# Fitting a helical minibinder to the E1B small T-antigen

The binder covers a largely helical surface of the E1B protein, small T-antigen, from murine adenovirus A serotype 1. This surface mixes nonpolar and charged side chains and includes loops, one near the N-terminus.

Target sequence: MLPVYPFLAPVFDTFESTRALFLEATLSLQEPWWFRLLSFFRSPRYTGLADVVRAIACEREADFTAITPSSLIEDIAEGRFVMLVGLMEYLRFDTAGQGIVSFAFLSYLIDRVTKQSPLAHFTVVEVVSLVVWRTVKLSRRRERRWVSQLSTLAEEDEDEEGTTLTTEAEQESSA

Starting binder, 63 residues forming two helices: PDDPFDEVKRILKKWEDKIDDKAKEALEEAEEEVEEEGDEDESEEEKEKRISALALKKLLDAV

Modelled complex:
Amino acid sequence: MLPVYPFLAPVFDTFESTRALFLEATLSLQEPWWFRLLSFFRSPRYTGLADVVRAIACEREADFTAITPSSLIEDIAEGRFVMLVGLMEYLRFDTAGQGIVSFAFLSYLIDRVTKQSPLAHFTVVEVVSLVVWRTVKLSRRRERRWVSQLSTLAEEDEDEEGTTLTTEAEQESSA
Amino acid sequence: PDDPFDEVKRILKKWEDKIDDKAKEALEEAEEEVEEEGDEDESEEEKEKRISALALKKLLDAV
Repeated sequence: MLPVYPFLAPVFDTFESTRALFLEATLSLQEPWWFRLLSFFRSPRYTGLADVVRAIACEREADFTAITPSSLIEDIAEGRFVMLVGLMEYLRFDTAGQGIVSFAFLSYLIDRVTKQSPLAHFTVVEVVSLVVWRTVKLSRRRERRWVSQLSTLAEEDEDEEGTTLTTEAEQESSA
Repeated sequence: PDDPFDEVKRILKKWEDKIDDKAKEALEEAEEEVEEEGDEDESEEEKEKRISALALKKLLDAV
């Protein structure tokens, strides 16, 4: 899998960091205004990224609304996540654009659900964050395994070849 | 189609490619500006955070 850009990579380090981005990107809807001020002042982890995600979610709201059936929102609001999880399997996080647009679309969905059912907000954030973090974590595990295999092969070549040539063709000392 | 989300994927991909281009440009510009400022008292971690913050500001302006 391809590496994520530096401003996205920390988001995926833990479930909590992924959740923090979604909370920062979606806090503006149903939270008391003083809580939003305190979050901005006291513990903004992803203010810049959350602002970008928020701006895209707002500017592309019409596009996102057009592709989002009301039944999906109703399902999520009532605690049925099967359709949401299915949709999320098609979201990509391999490049910055993929990640940012995916976050923006998911933030839009969270906001829509929160407007319909404010009590569902944190539950939906938890579900979305878990699925995103696990999706990226599995991709990173596969990439690390492949890189580790390459590093093992390179180390083996370095250690077993000596300094100049490969394989059993080294006969310098026997000559 | 077999996949009820094909239209979602198509619409999202259009914006994904566009944002990718803007993000690359924003990151490159941010790296140049931080290097030009030459604040050598910063640690590498502080430098990366400043680059990331500036890149996101540039990206926000571009979207």

All structures here are computer models, and every effect on binding is predicted from them rather than measured. Each variant is built on and compared with the parent, the best design so far. Residues belong to the binder unless marked as the target's.

## Variant 1

D3→S + E16→Q leaves predicted affinity about the same, and the parent stays. Glutamine lies against target G97, Q98 and V101 just as glutamate does, suggesting that the charge is dispensable. Position 3 gives up only a glancing contact with target Y90.

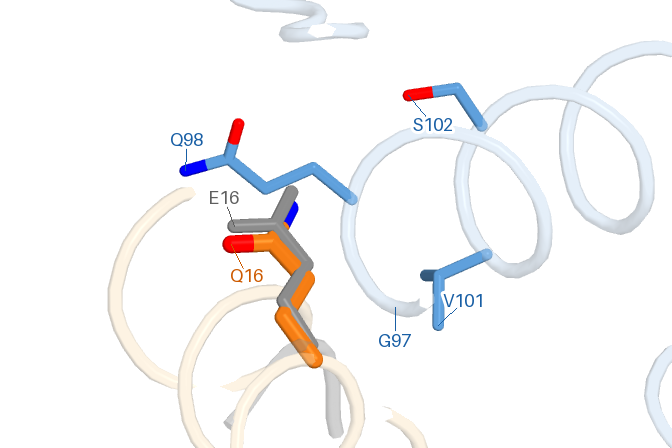
E16→Q beside target G97, Q98 and V101, with the old side chain gray, the new one orange and target residues blue. Throughout, dashed lines are the polar contacts of just the one model drawn; the text counts only contacts that most of the models share.

## Variant 2

With K9→R + S52→N, predicted affinity increases, making this the parent. Arginine keeps lysine's packing against target Y90 and adds a hydrogen bond to its backbone. It also touches target R92, despite their like charges. In helix 2, asparagine extends serine's contact with target F7 to target P6. Either mutation could account for the gain.

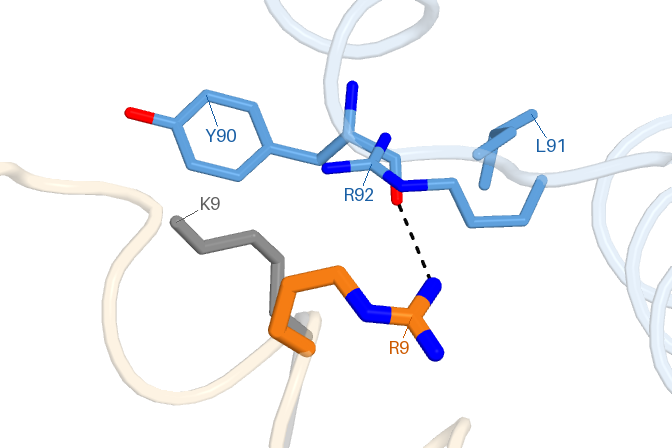
K9→R beside target Y90, L91 and R92.

## Variant 3

Predicted affinity holds steady with D20→E + L56→Y, so neither is kept. Glutamate preserves the hydrogen bonds to the backbone of target A96 and G97, while trading target T95 for target L2. Tyrosine retains leucine's contacts, reaches target L8 and bonds to the backbone of target F7, without net benefit.

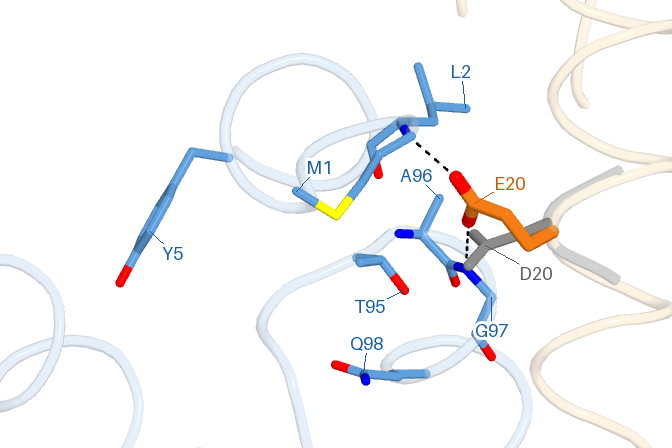
D20→E among target L2, T95, A96 and G97.

## Variant 4

D20→Y + L59→I + V63→M makes little difference to predicted affinity and is set aside. Tyrosine replaces aspartate's hydrogen bonds with packing against target M1 and T95. I59 adds target F7 and M63 adds target A55, so extra nonpolar contact may offset the lost bonds.

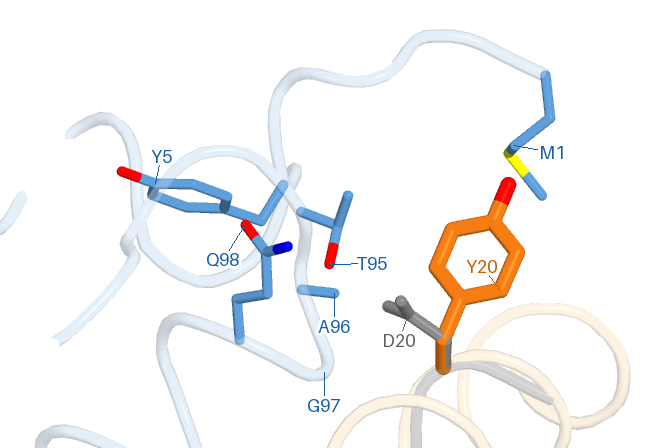
D20→Y near target M1, T95 and G97.

## Variant 5

R9→N + W15→I + K24→E decreases predicted affinity, and the parent stands. The short asparagine loses the backbone bond to target Y90 and only grazes that residue. Isoleucine still meets target R60 and V101 but cannot make tryptophan's hydrogen bond to target D63. These losses may outweigh a new backbone hydrogen bond between E24 and target Y5.

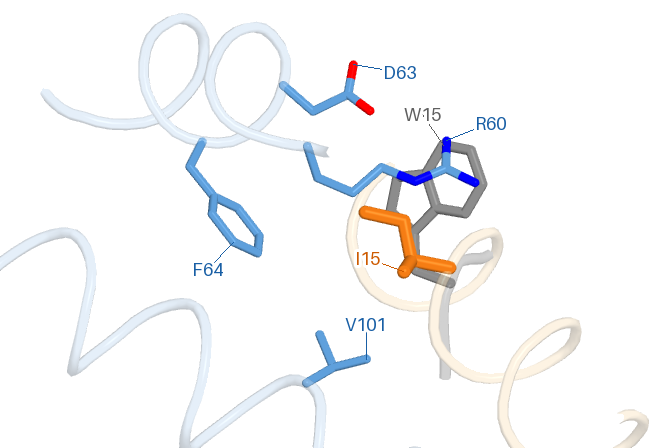
W15→I beside target R60, D63 and V101.

## Variant 6

After L12→R + W15→Y + N52→L, predicted affinity decreases sharply, and the variant is dropped. The binder cannot be placed reliably, so its new contacts are unknown. In the parent, L12 sits against target F64, I67 and V101. Putting a charge into that nonpolar patch is a plausible cause, although the other mutations may contribute.

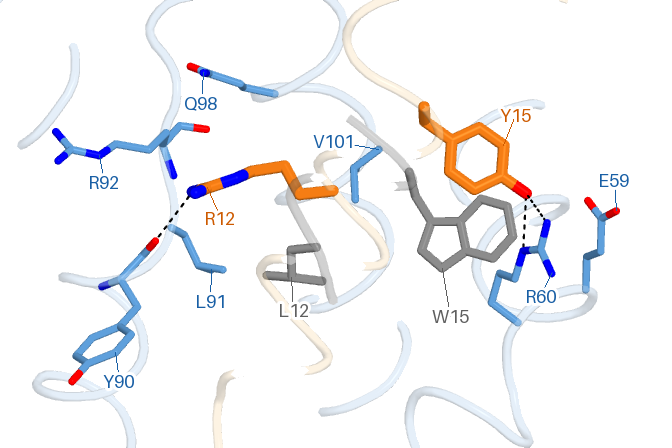
L12→R + W15→Y with target R60, Y90, Q98 and V101.

## Variant 7

F5→V + R9→V + D20→L also brings a large decrease in predicted affinity and is discarded. No dependable binding geometry emerges. The mutations remove a ring that rests on target M83, G86, L87 and Y90, along with two side chains that form hydrogen bonds. Weakening several attachments of helix 1 together may be too costly.

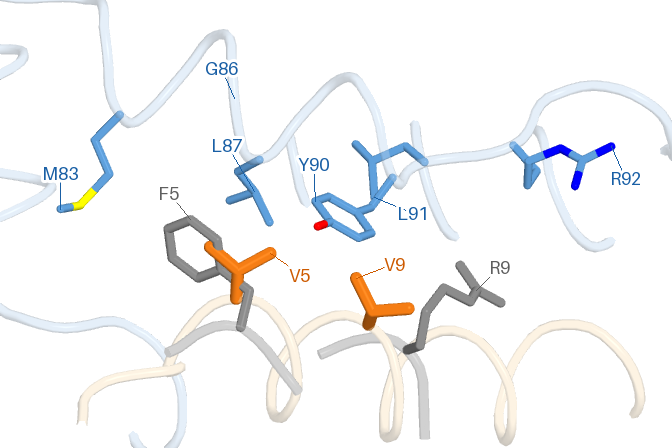
F5→V + R9→V with target M83, L87, Y90 and R92.

## Variant 8

For D20→R + E48→Y + N52→F, predicted affinity decreases steeply, so the parent remains. The binder's placement is again uncertain. Arginine cannot accept hydrogen bonds as D20 can, and two new rings might crowd the region around target P6. Neither explanation is established, and variant 4 tolerates losing the D20 bonds.

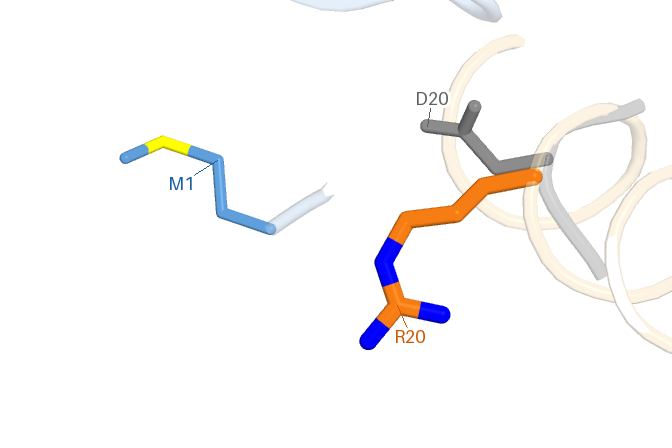
D20→R near target M1, with the old binder superimposed on the new pose.

## Variant 9

I19→V + L59→F + L60→W decreases predicted affinity and is not retained. Valine keeps contact with target G97 and I100 but loses target I56 and V101. F59 gains target I100, while W60 gains target F40 and G48, including a backbone hydrogen bond. Because R9, D20 and N52 each lose a contact, the bulky rings may be shifting the binder, though the smaller valine could also be responsible.

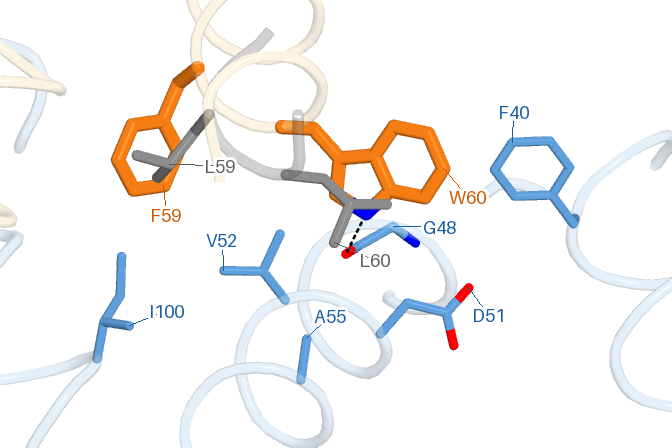
L59→F + L60→W among target F40, G48, V52 and I100.

## Variant 10

W15→Y + N52→W leaves predicted affinity essentially unchanged, and the parent is kept. Tyrosine maintains the hydrogen bond to target D63, and tryptophan covers target P6 and F7 as asparagine does. Thus neither Y15 nor bulk at position 52 seems sufficient to explain variants 6 and 8.

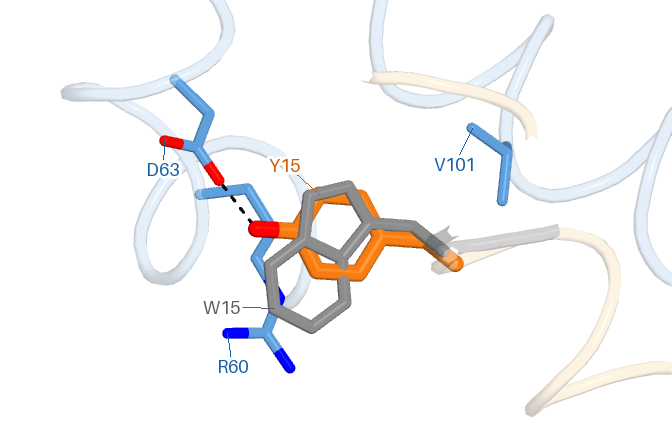
W15→Y beside target R60, D63 and V101.

## Variant 11

Predicted affinity scarcely moves with R9→K + I11→V + W15→I, which is not adopted. Lysine retains packing against target Y90 without the backbone bond, and valine keeps target I67 but loses target D63. I15 still meets target R60 and V101. Its tolerance here points toward the other mutations in variant 5.

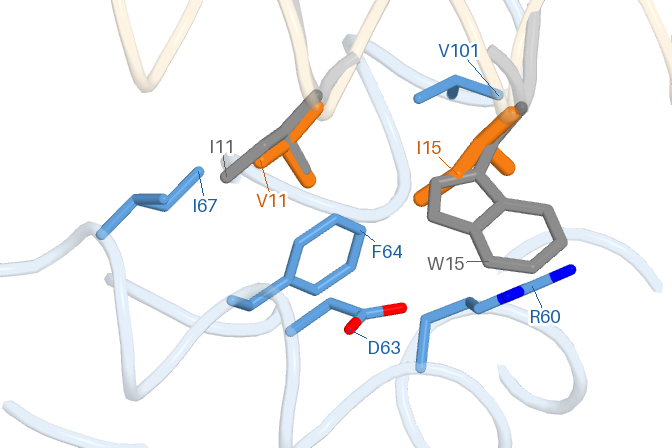
I11→V + W15→I beside target R60, D63, I67 and V101.

## Variant 12

With F5→W + L27→M, predicted affinity stays level and the parent is unchanged. Tryptophan exchanges contact with target G86 for target P69. Methionine reaches target P6 and F7, whereas leucine only brushes target V4. Contacts lost by R9 and L12 may cancel any benefit.

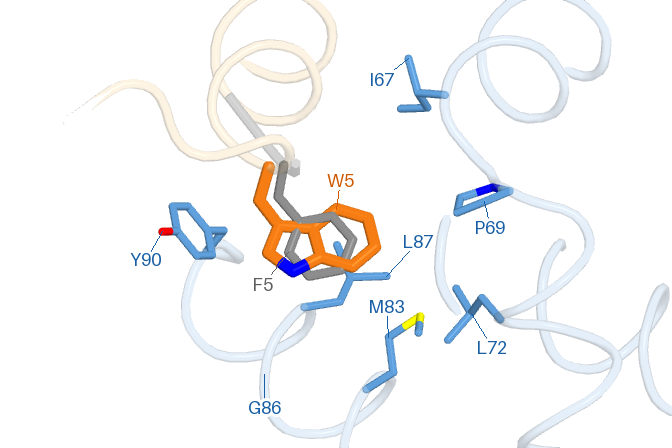
F5→W among target P69, M83, L87 and Y90.

## Variant 13

W15→I + L27→M + K49→E increases predicted affinity slightly, and all three carry forward. Isoleucine fits against target R60, D63 and V101 without tryptophan's hydrogen bond. Methionine again reaches target P6 and F7, while position 49 makes no lasting contact before or after. The added packing may help, but I15 and M27 each also appear in a neutral variant, so the credit belongs to the combination.

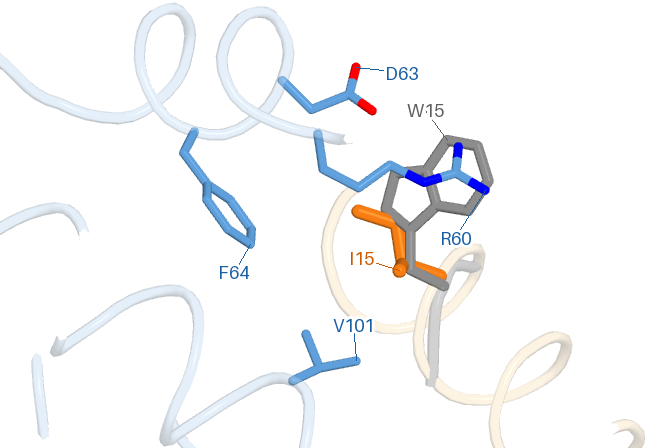
W15→I with target R60, D63, F64 and V101.

## Variant 14

D2→N + V8→Y + E28→K has no appreciable effect on predicted affinity and is left behind. Tyrosine keeps valine's contacts with target I67, L87 and Y90, reaches target F105 and bonds to the backbone of target L87. Nearby D3 and F5 lose contacts, perhaps balancing the gain. Positions 2 and 28 stay off the interface.

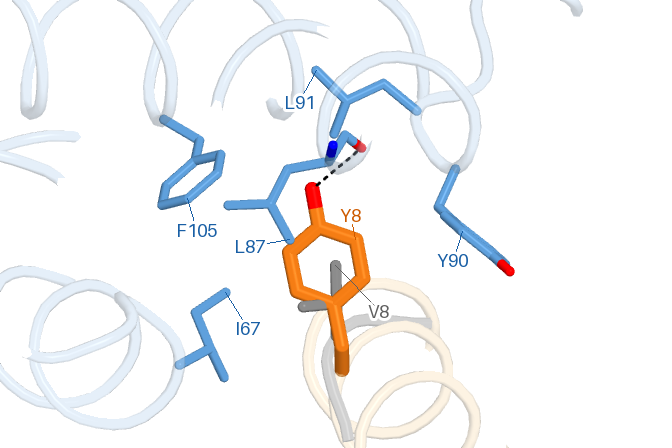
V8→Y among target I67, L87, Y90 and F105.

## Variant 15

After I19→L + M27→W, predicted affinity is much the same, so the parent stays. Leucine retains target I56, G97 and I100, though not target V101. Tryptophan keeps target P6 and F7 and adds target L2. Both sites appear to accept another sizeable nonpolar side chain.

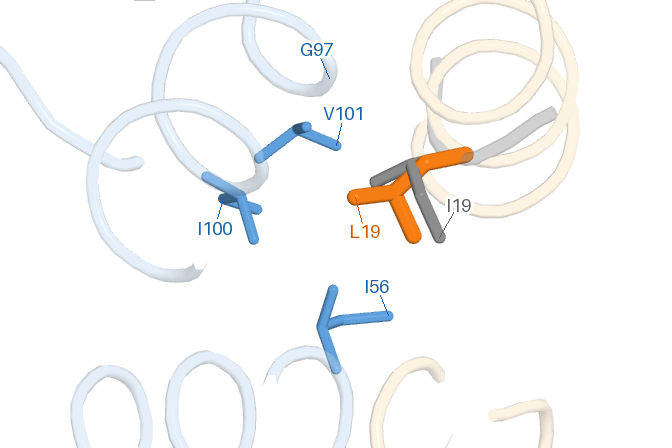
I19→L beside target I56, G97, I100 and V101.

## Variant 16

R9→N + K24→A decreases predicted affinity and is rejected. Asparagine touches target Y90 but loses the backbone bond and the contact with target R92. A24 gains a backbone hydrogen bond to target Y5. Taken with variants 5 and 11, this suggests that position 9 prefers a long, basic side chain, although both asparagine variants also replace K24.

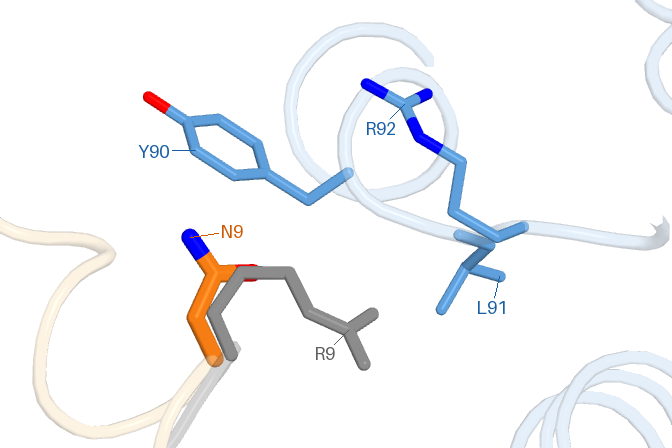
R9→N beside target Y90, L91 and R92.

## Variant 17

With F5→E + K18→E + D61→A, predicted affinity increases slightly, and the mutations are kept. E18 turns a like-charge encounter with target R60 into a salt bridge, a plausible but not isolated source of the gain. E5 gives up phenylalanine's broad packing, yet stays against target Y90 and forms a hydrogen bond with it. Neither residue at position 61 contacts the target consistently.

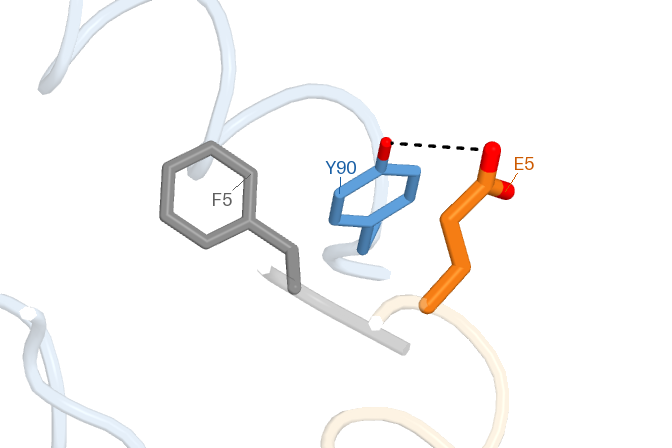
F5→E beside target Y90, with the old binder superimposed on the new pose.

## What this target wants from a binder

Variant 17 is the best design overall, carrying F5→E + K9→R + W15→I + K18→E + L27→M + K49→E + S52→N + D61→A. Its predicted affinity is far above that of the starting binder, and its interface is modelled with moderate confidence.

Final sequence: PDDPEDEVRRILKKIEDEIDDKAKEAMEEAEEEVEEEGDEDESEEEKEERINALALKKLLAAV

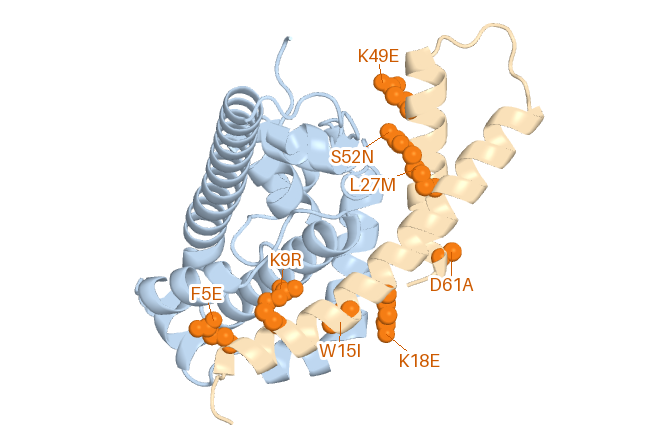
The final complex, with the target pale blue, the binder pale orange and side chains that differ from the start as orange spheres.

The predictions favor a nonpolar stripe along helix 1: V8, I11, L12, I15 and I19 cover target I56, F64, I67, I100 and V101. Aliphatic L56, L59, L60 and V63 extend this surface over target L49, V52 and I56. M27 and N52 meet the loop around target F7, and both positions also tolerate tryptophan.

Around this core, the favored design has a long, basic residue at position 9 against target Y90, a hydrogen-bonding glutamate at position 5, and an acid at position 18 facing target R60. D20 bonds to target T95, A96 and G97, though it is not irreplaceable.

The predictions caution against a charge at position 12, shortening positions 9 or 19, paired aromatic rings at 59 and 60, and removing several helix 1 attachments at once. Each caution is inferred from mutations made in combination.